The binder, a nanobody, covers a helical face of a bacterial four helix bundle protein, together with a neighbouring loop. The face is rich in acidic side chains, with basic and hydrophobic ones set among them.

The target sequence is: MSKAQLEISNIKTKMSNEVQITKHKFDLEERTSIFAEEVIDFLKLLGSNPINRILISQLTRSACSIGANYMEADAAESKKDFKHKISICKKEAKETRHWLRMVAKANPDYQEKCRQLWREAHELLLIFSTILKK

The starting nanobody is: QVQLQESGGGLVQPGGSLRLSCAASGFDLGFSWMSWVRQAPGEGREWVSTIIFSSGRTYYADSVKGRFTIARDNVKNTLYLLMDSLKSDDTAVYYCARQLMGRGRFDYWGQGTQVTVSS

Predicted starting complex, target first:
């Protein structure tokens, strides 16, 4: 085992699995937009068959709706309207997790990418839930 | 087993250039957000740059914008950092890391490569 491999192992053990660096600048508007773009780029890779055609349509709608409704929330004129639009963002994030699970089932070769997108949809869900509790 | 291996560091004079490489094994960078993070002696980790491998979209810290270029090679499964107009403040250990989508968290790290900018 090389010195480099030992050092990598020690670094991972010392730091835990996730490290937070606070100066990374993704606001929620940008984050939801990037998420939708990543979903779109991913869906372009899927095979063209009747099952995937349905899943692509459903996942595209739900993933893009997260950011669209967040943009409406950001422009809201009342706290009631703001919270209503955030609740829609939360609903769409939950639905997006479902469609990603369906896409992973239909396309086993892409399970890892589906898991990555699922994790981000889940994180967005948690963020919206926190916003709604304030 | 996931491994990230940095290379290309070294000693360079101010105003000089270096190219760092990060070879990945055990996962496909084509589905990843990949970043360079640096740590100067006695200081905390500073995010430098991120690339989304699928789209090629790039992000830079203000301190390096216009001087550093993050790049990808999907075929070679390799991440690069081109560093131009180097300053003494750029002296650090440079790590490549896999970034969790949409946030400043990183779950896999390389061992780092030393960059020293000295007159």
């Amino acid at each position: 085992m090389s010195k480099a491999q030992l050092e990598i192992s020690n670094i991972k053990t010392k730091m835990s699995n996730e490290v937070q660096i606070t100066k990374h600048k993704f606001d929620l508007e940008e984050r939801t937009s990037i998420f939708a773009e990543e979903v779109i780029d991913f869906l372009k890779l899927l095979g063209s068959n009747p099952i995937n055609r349905i899943l692509i349509s459903q996942l595209t709608r739900s993933a893009c709706s997260i950011g669209a409704n967040y943009m409406e929330a950001d422009a809201a004129e009342s706290k009631k309207d703001f919270k209503h639009k955030i609740s829609i963002c939360k609903k769409e994030a939950k639905e997006t997790r479902h469609w990603l699970r369906m896409v992973a089932k239909a396309n086993p070769d892409y399970q890892e990418k589906c898991r990555q997108l699922w994790r981000e949809a889940h994180e967005l869900l948690l963020i919206f839930s926190t916003i709604l509790k304030k | 087993q996931v491994q990230l291996q940095e290379s290309g560091g070294g000693l360079v004079q101010p105003g000089g250039s270096l190219r760092l490489s990060c070879a990945a094994s055990g996962f496909d960078l084509g589905f990843s957000w990949m970043s360079w993070v640096r740590q100067a002696p006695g200081e905390g980790r500073e995010w430098v740059s991120t690339i989304i491998f699928s789209s090629g979209r790039t992000y830079y810290a203000d301190s390096v914008k216009g001087r550093f270029t993050i790049a990808r090679d999907n075929v070679k499964n390799t991440l690069y950092l081109l560093m131009d107009s180097l300053k003494s403040d750029d002296t650090a250990v440079y790590y490549c890391a896999r970034q969790l989508m949409g946030r400043g968290r990183f779950d896999y790290w390389g061992q780092g490569t030393q960059v020293t900018v000295s007159s």

Nothing here has been assayed: every structure and every effect on binding is a model's prediction. Residues are numbered sequentially along each chain, without an antibody numbering scheme. Every swap is made in the binder, on the best design so far.

Does Phe31Leu tend to improve or spoil binding? In the prediction it seems to do neither. In CDR1, Phe31 rests against target Leu45, Tyr110 and Lys113, whereas the smaller leucine has a backbone hydrogen bond to Lys113. The pose shifts, so that binder Arg98 gains a salt bridge to target Glu112 and binder Arg103 stops packing against target Glu123. Gains and losses may cancel, and the starting design stays.

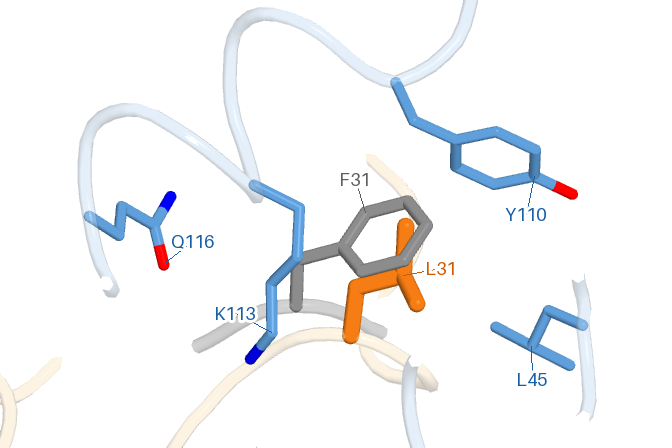
Phe31Leu, with the old side chain gray, the new one orange, and target Leu45, Tyr110, Lys113 and Gln116 blue. In every panel, a dashed line is a polar contact in that particular model; the description keeps to bonds found in a majority of the models.

Would Phe106Leu disrupt binding? Yes, predicted binding is worse. Phe106, in CDR3, lies against target Ile21 and forms a backbone-to-backbone hydrogen bond with target Val19. With leucine, the binder cannot be placed reliably. A broad ring may help hold CDR3 against this target loop, and phenylalanine stays.

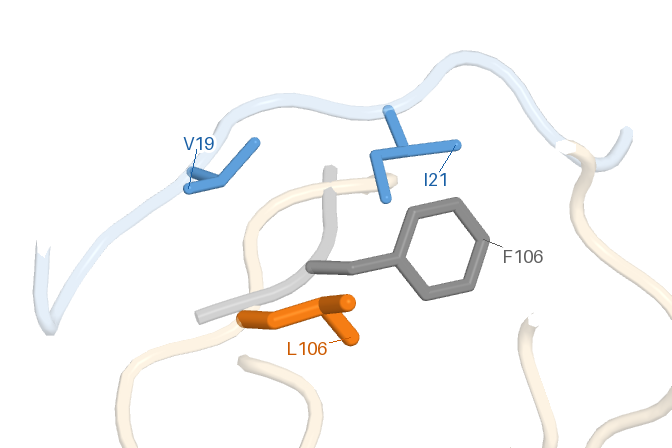
Phe106Leu beside target Val19 and Ile21.

Does Leu100Tyr represent an improvement? No, it is a predicted regression. Leu100, in CDR3, leans on target Glu18, while the tyrosine design has no dependable pose. The larger, stiffer side chain may be hard to accommodate, and the swap is dropped.

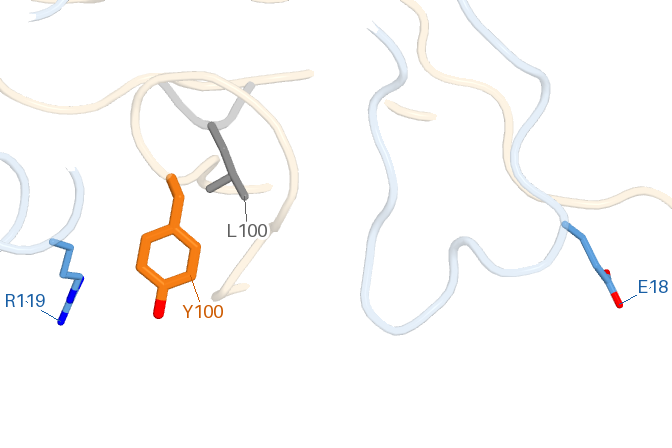
Leu100Tyr with target Glu18 and Arg119.

Is Ser55Gly worse at binding than the best design so far? No, it is predicted to be far better. Ser55, in CDR2, only grazes target Asp41, but glycine makes a backbone hydrogen bond to it. In the shifted pose, binder Ser32 hydrogen-bonds to target Gln116, and binder Phe53 gains packing and a backbone hydrogen bond with target Glu38.

In exchange, binder Ser54 loses a hydrogen bond to target Glu38, and target Glu30 loses its salt bridge with binder Arg57 and its hydrogen bond with binder Tyr59. Glycine's small size and backbone freedom plausibly let CDR2 settle more snugly on the helix. Ser55Gly is carried forward.

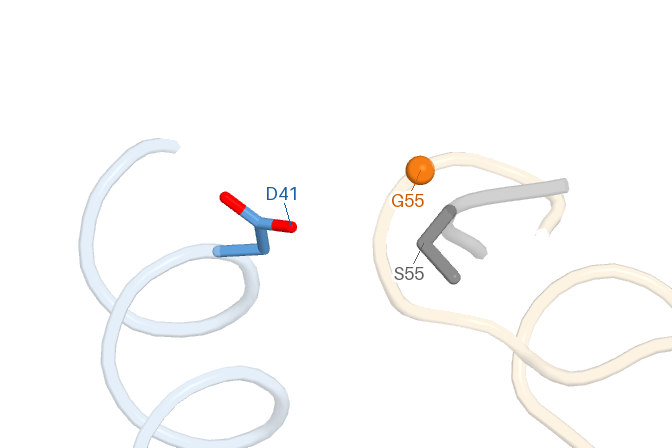
Ser55Gly next to target Asp41.

Is this binder improved by Phe53Glu? It appears not; modelled binding worsens greatly. Phe53, in CDR2, nestles among target Glu38, Asp41, Phe42, Leu45 and Lys113. Glutamate removes the hydrophobic ring and would bring a negative charge near acidic residues, which probably explains why no trustworthy pose emerges.

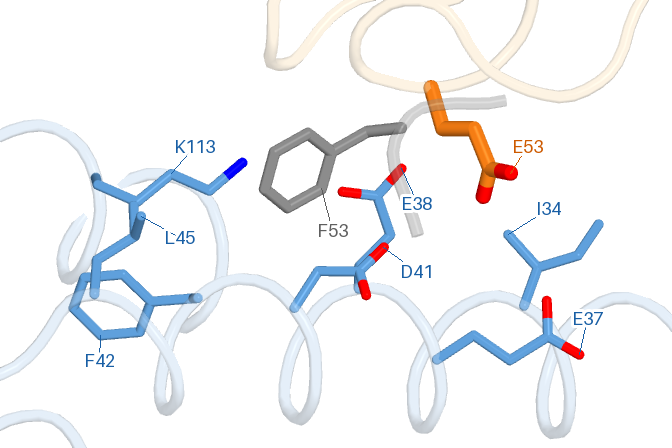
Phe53Glu among target Ile34, Glu37, Glu38, Asp41, Phe42, Leu45 and Lys113.

How does Arg98Asn alter the interaction? The computed interaction is diminished. Arg98, in CDR3, forms a salt bridge with target Glu112, whereas the short, neutral asparagine finds no lasting partner. The pose also moves, costing binder Gly102 its backbone hydrogen bond to target Arg31. Length and positive charge seem useful here, and arginine stays.

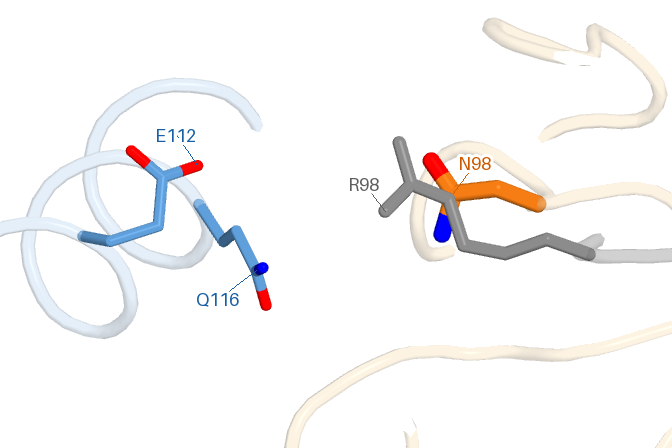
Arg98Asn with target Glu112 and Gln116.

Does Phe53Trp tend to improve or spoil binding? It spoils predicted binding badly. Tryptophan still touches target Glu38, Asp41, Phe42 and Lys113, but lacks phenylalanine's contact with Leu45 and its backbone hydrogen bond to Glu38. Being aromatic is apparently not enough: the site seems to select for size and shape too.

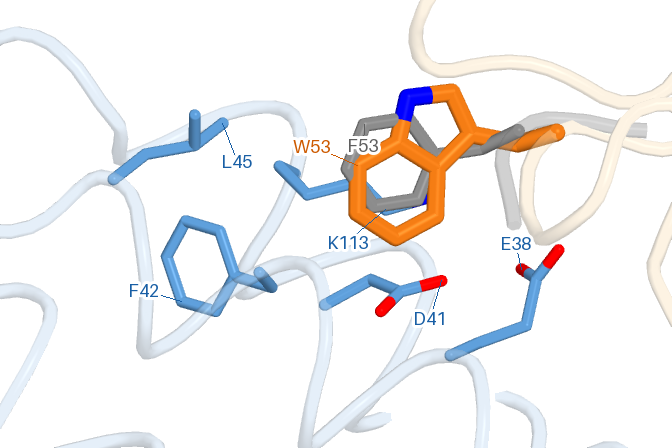
Phe53Trp among target Glu38, Asp41, Phe42, Leu45 and Lys113.

Would Gly55Lys/Gly102Pro/Arg105Lys disrupt binding? Yes, modelled binding is severely disrupted. Beforehand, binder Gly55 and Gly102 make backbone hydrogen bonds to target Asp41 and Arg31 respectively, and binder Arg105 brushes target Glu18. Afterwards the binder's placement is uncertain. Replacing glycines may restrict CDR2 and CDR3, but no single swap can be blamed, and none is kept.

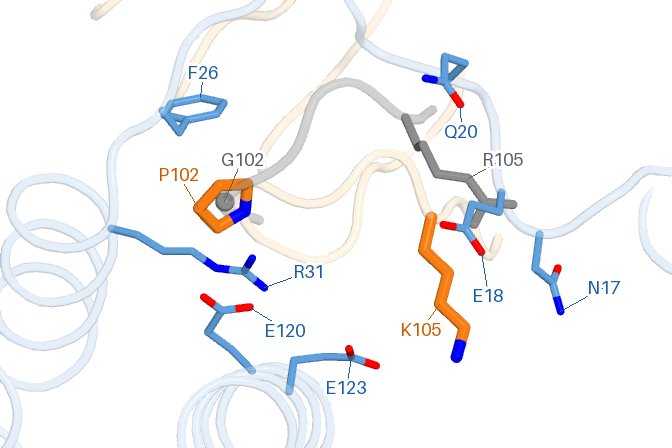
Gly102Pro and Arg105Lys with target Asn17, Glu18, Gln20, Phe26, Arg31, Glu120 and Glu123.

Does Ser54Lys represent an improvement? No, the prediction is a large regression. Ser54, in CDR2, fits against target Glu37 and Glu38, with a backbone hydrogen bond to Glu38 and a hydrogen bond to Asp41. Lysine merely skims target Asp41 and Leu45, and binder Gly55 loses its own bond to Asp41. A positive charge might seem to suit this acidic patch, but a close fit appears to matter more.

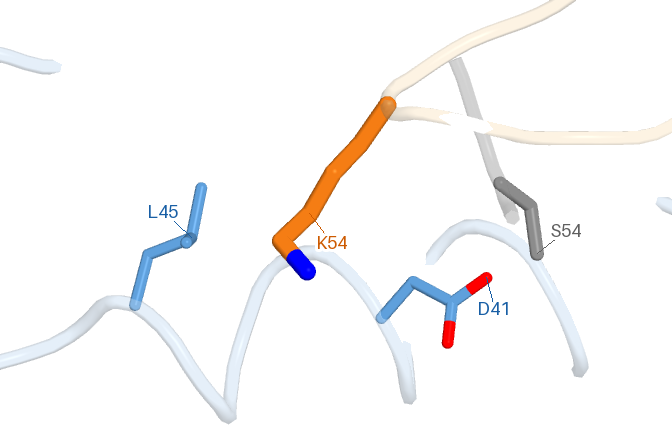
Ser54Lys near target Asp41 and Leu45, with the old binder overlaid on the new pose.

Is Gln99Leu worse at binding than the best design so far? Yes, it is predicted to be worse. Gln99, in CDR3, has no persistent target contact at this stage, and leucine adds packing against target Phe26. However, the pose shifts, and binder Phe31 gives up target Leu45, Tyr110 and its backbone bond to Lys113 for packing against Arg115 and Gln116. Binder Gly30 gains a backbone hydrogen bond to target Gln116. The new contacts apparently do not repay the displacement of CDR1.

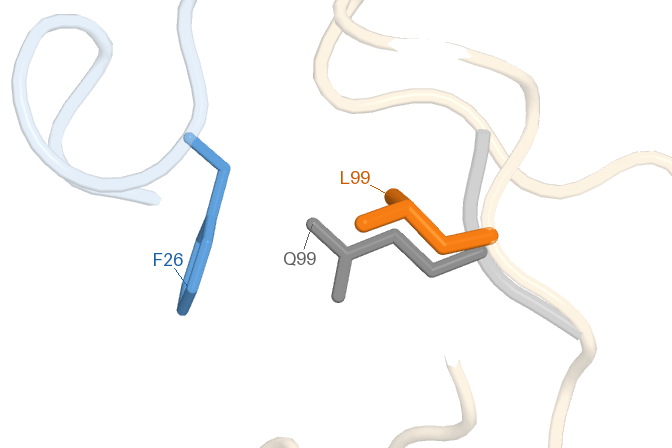
Gln99Leu beside target Phe26, with the old binder overlaid on the new pose.

Is the binder, now carrying Gly55, improved by Phe31Leu? It appears so, as predicted binding is better. Leucine keeps the packing against target Tyr110 and Lys113 and the backbone bond to Lys113, but lets go of Leu45. As the pose shifts, binder Gly55 and Gly102 lose their backbone bonds to the target, binder Arg103 loses its salt bridge with target Glu123, and binder Arg98 approaches the like-charged target Arg115.

These contacts do not explain the gain. Still, the same swap is neutral alongside Ser55, so its value depends on the rest of the binder. Phe31Leu is carried forward with Ser55Gly.

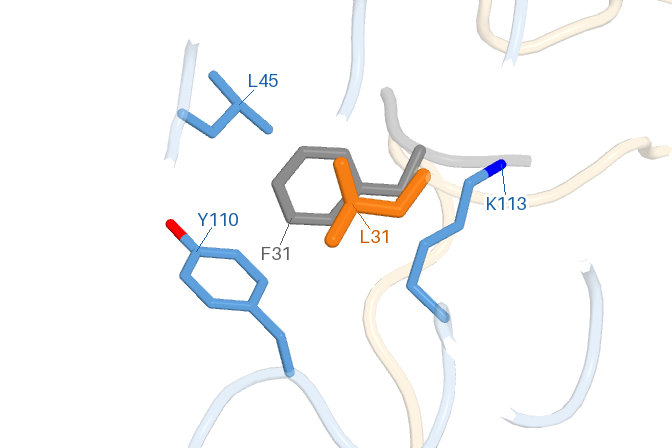
Phe31Leu with target Leu45, Tyr110 and Lys113.

How does Gly104His alter the interaction? It leaves the predicted strength about the same. Gly104, in CDR3, makes glancing contact with target Ile21, and histidine is similarly loose against target Val19, His24 and Lys25. The pose adjusts, separating binder Arg98 from target Arg115. The position seems to tolerate bulk without profiting from it, and glycine stays.

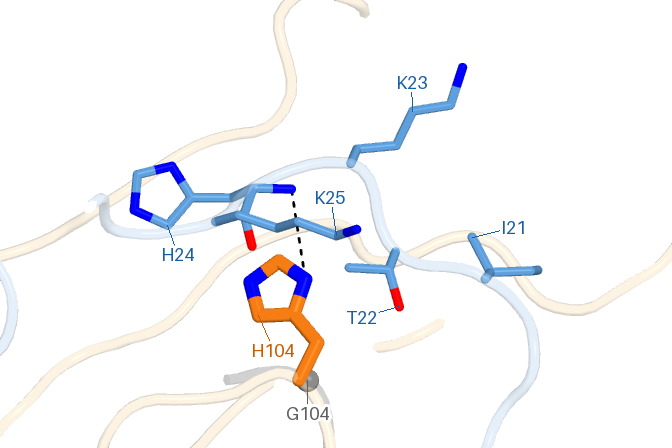
Gly104His along target Ile21, Thr22, Lys23, His24 and Lys25.

Does Arg57Lys tend to improve or spoil binding? The model suggests neither. Both side chains form a salt bridge from CDR2 to target Glu37, so either positive group seems to serve. Binder Arg98 again moves away from target Arg115 without evident benefit, and the swap is not kept.

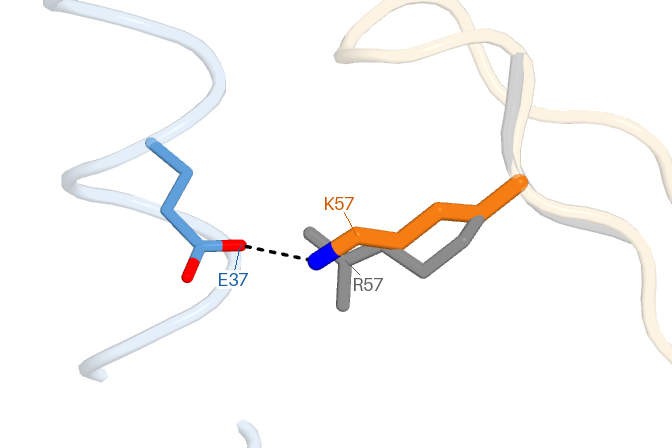
Arg57Lys beside target Glu37, with the old binder overlaid on the new pose.

Would Tyr59Phe disrupt binding? No, computed binding looks undisturbed. Tyr59, in CDR2, sits against target His24 and Phe26, while phenylalanine, lacking the hydroxyl, only just reaches His24. In the altered pose, binder Arg57 gains a salt bridge to target Glu30 and binder Arg98 leaves target Arg115, which may offset the looser packing. Tyrosine stays.

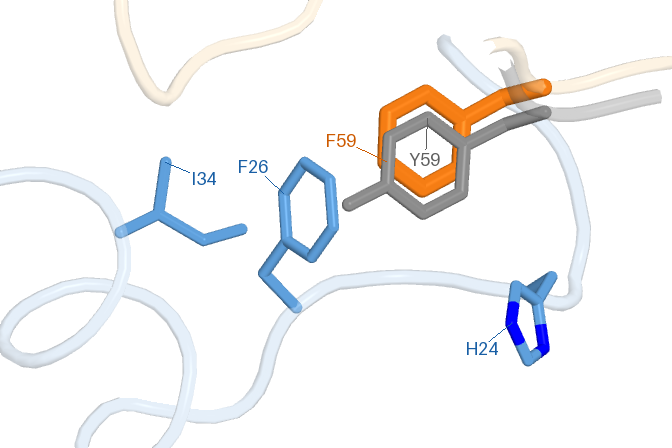
Tyr59Phe with target His24, Phe26 and Ile34.

Does Ser54Asp/Phe106Tyr/Asp107Thr represent an improvement? No, it is a steep predicted regression, with no reliable pose. The swaps replace Ser54 against target Glu37, Glu38 and Asp41, add a hydroxyl to the ring on target Ile21, and remove the CDR3 aspartate that forms a salt bridge with target Arg119. Repulsion at the acidic patch and the lost bridge are both plausible causes, but this design cannot separate the effects.

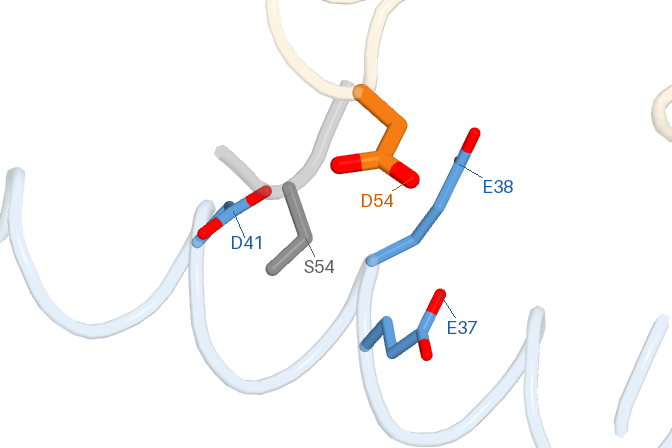
Ser54Asp facing target Glu37, Glu38 and Asp41.

Is Tyr59Met/Arg103Ser/Phe106Trp worse at binding than the best design so far? No, it is predicted to be better. Methionine preserves the packing against target His24 and Phe26, and tryptophan preserves that against target Ile21. In CDR3, Arg103 presses against the like-charged target Arg31, whereas serine lightly touches target Arg31 and Glu123. The pose also shifts binder Arg98 away from target Arg115. Less repulsion with packing preserved may account for the gain, though no swap can be credited alone. All three are kept.

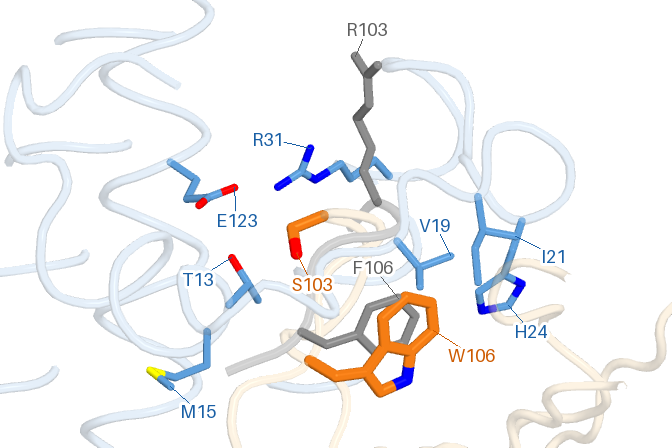
Phe106Trp and Arg103Ser with target Thr13, Met15, Val19, Ile21, His24, Arg31 and Glu123.

The best design overall carries Phe31Leu/Ser55Gly/Tyr59Met/Arg103Ser/Phe106Trp. Its interface is modelled with confidence, and it is predicted to bind far better than the start.

Its sequence is: QVQLQESGGGLVQPGGSLRLSCAASGFDLGLSWMSWVRQAPGEGREWVSTIIFSGGRTMYADSVKGRFTIARDNVKNTLYLLMDSLKSDDTAVYYCARQLMGSGRWDYWGQGTQVTVSS

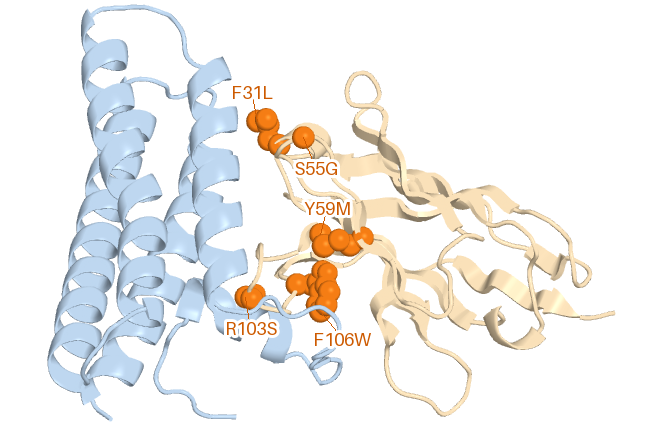
The whole final complex, with the target pale blue, the binder pale orange, and side chains that differ from the start as orange spheres.

Above all, the predictions favor a CDR2 that fits closely around target Glu38 and Asp41: phenylalanine at binder position 53, a small hydrogen-bonding serine at 54 and glycine at 55. With that glycine present, they favor binder Leu31 against target Tyr110 and Lys113. In CDR3, they prefer Arg98 opposite target Glu112, the original Gln99 and Leu100, and phenylalanine or tryptophan at 106 against target Ile21. Binder Trp33 and Met101 both contact target Glu38 in the starting and final models, though no swap tests them.

Binder positions 57, 59 and 104 look more forgiving. Position 57 accepts arginine or lysine, 104 accepts histidine, and 59 accepts phenylalanine or, alongside Ser103 and Trp106, methionine. A neutral residue at 103 may also suit the nearby target Arg31.

The predictions disfavor an acid or a larger ring at binder position 53, lysine and possibly aspartate at 54, loss of the arginine at 98, tyrosine at 100, and leucine at 99 or 106. On this surface, they reward keeping the loops well seated over adding an isolated charge or hydrophobic contact.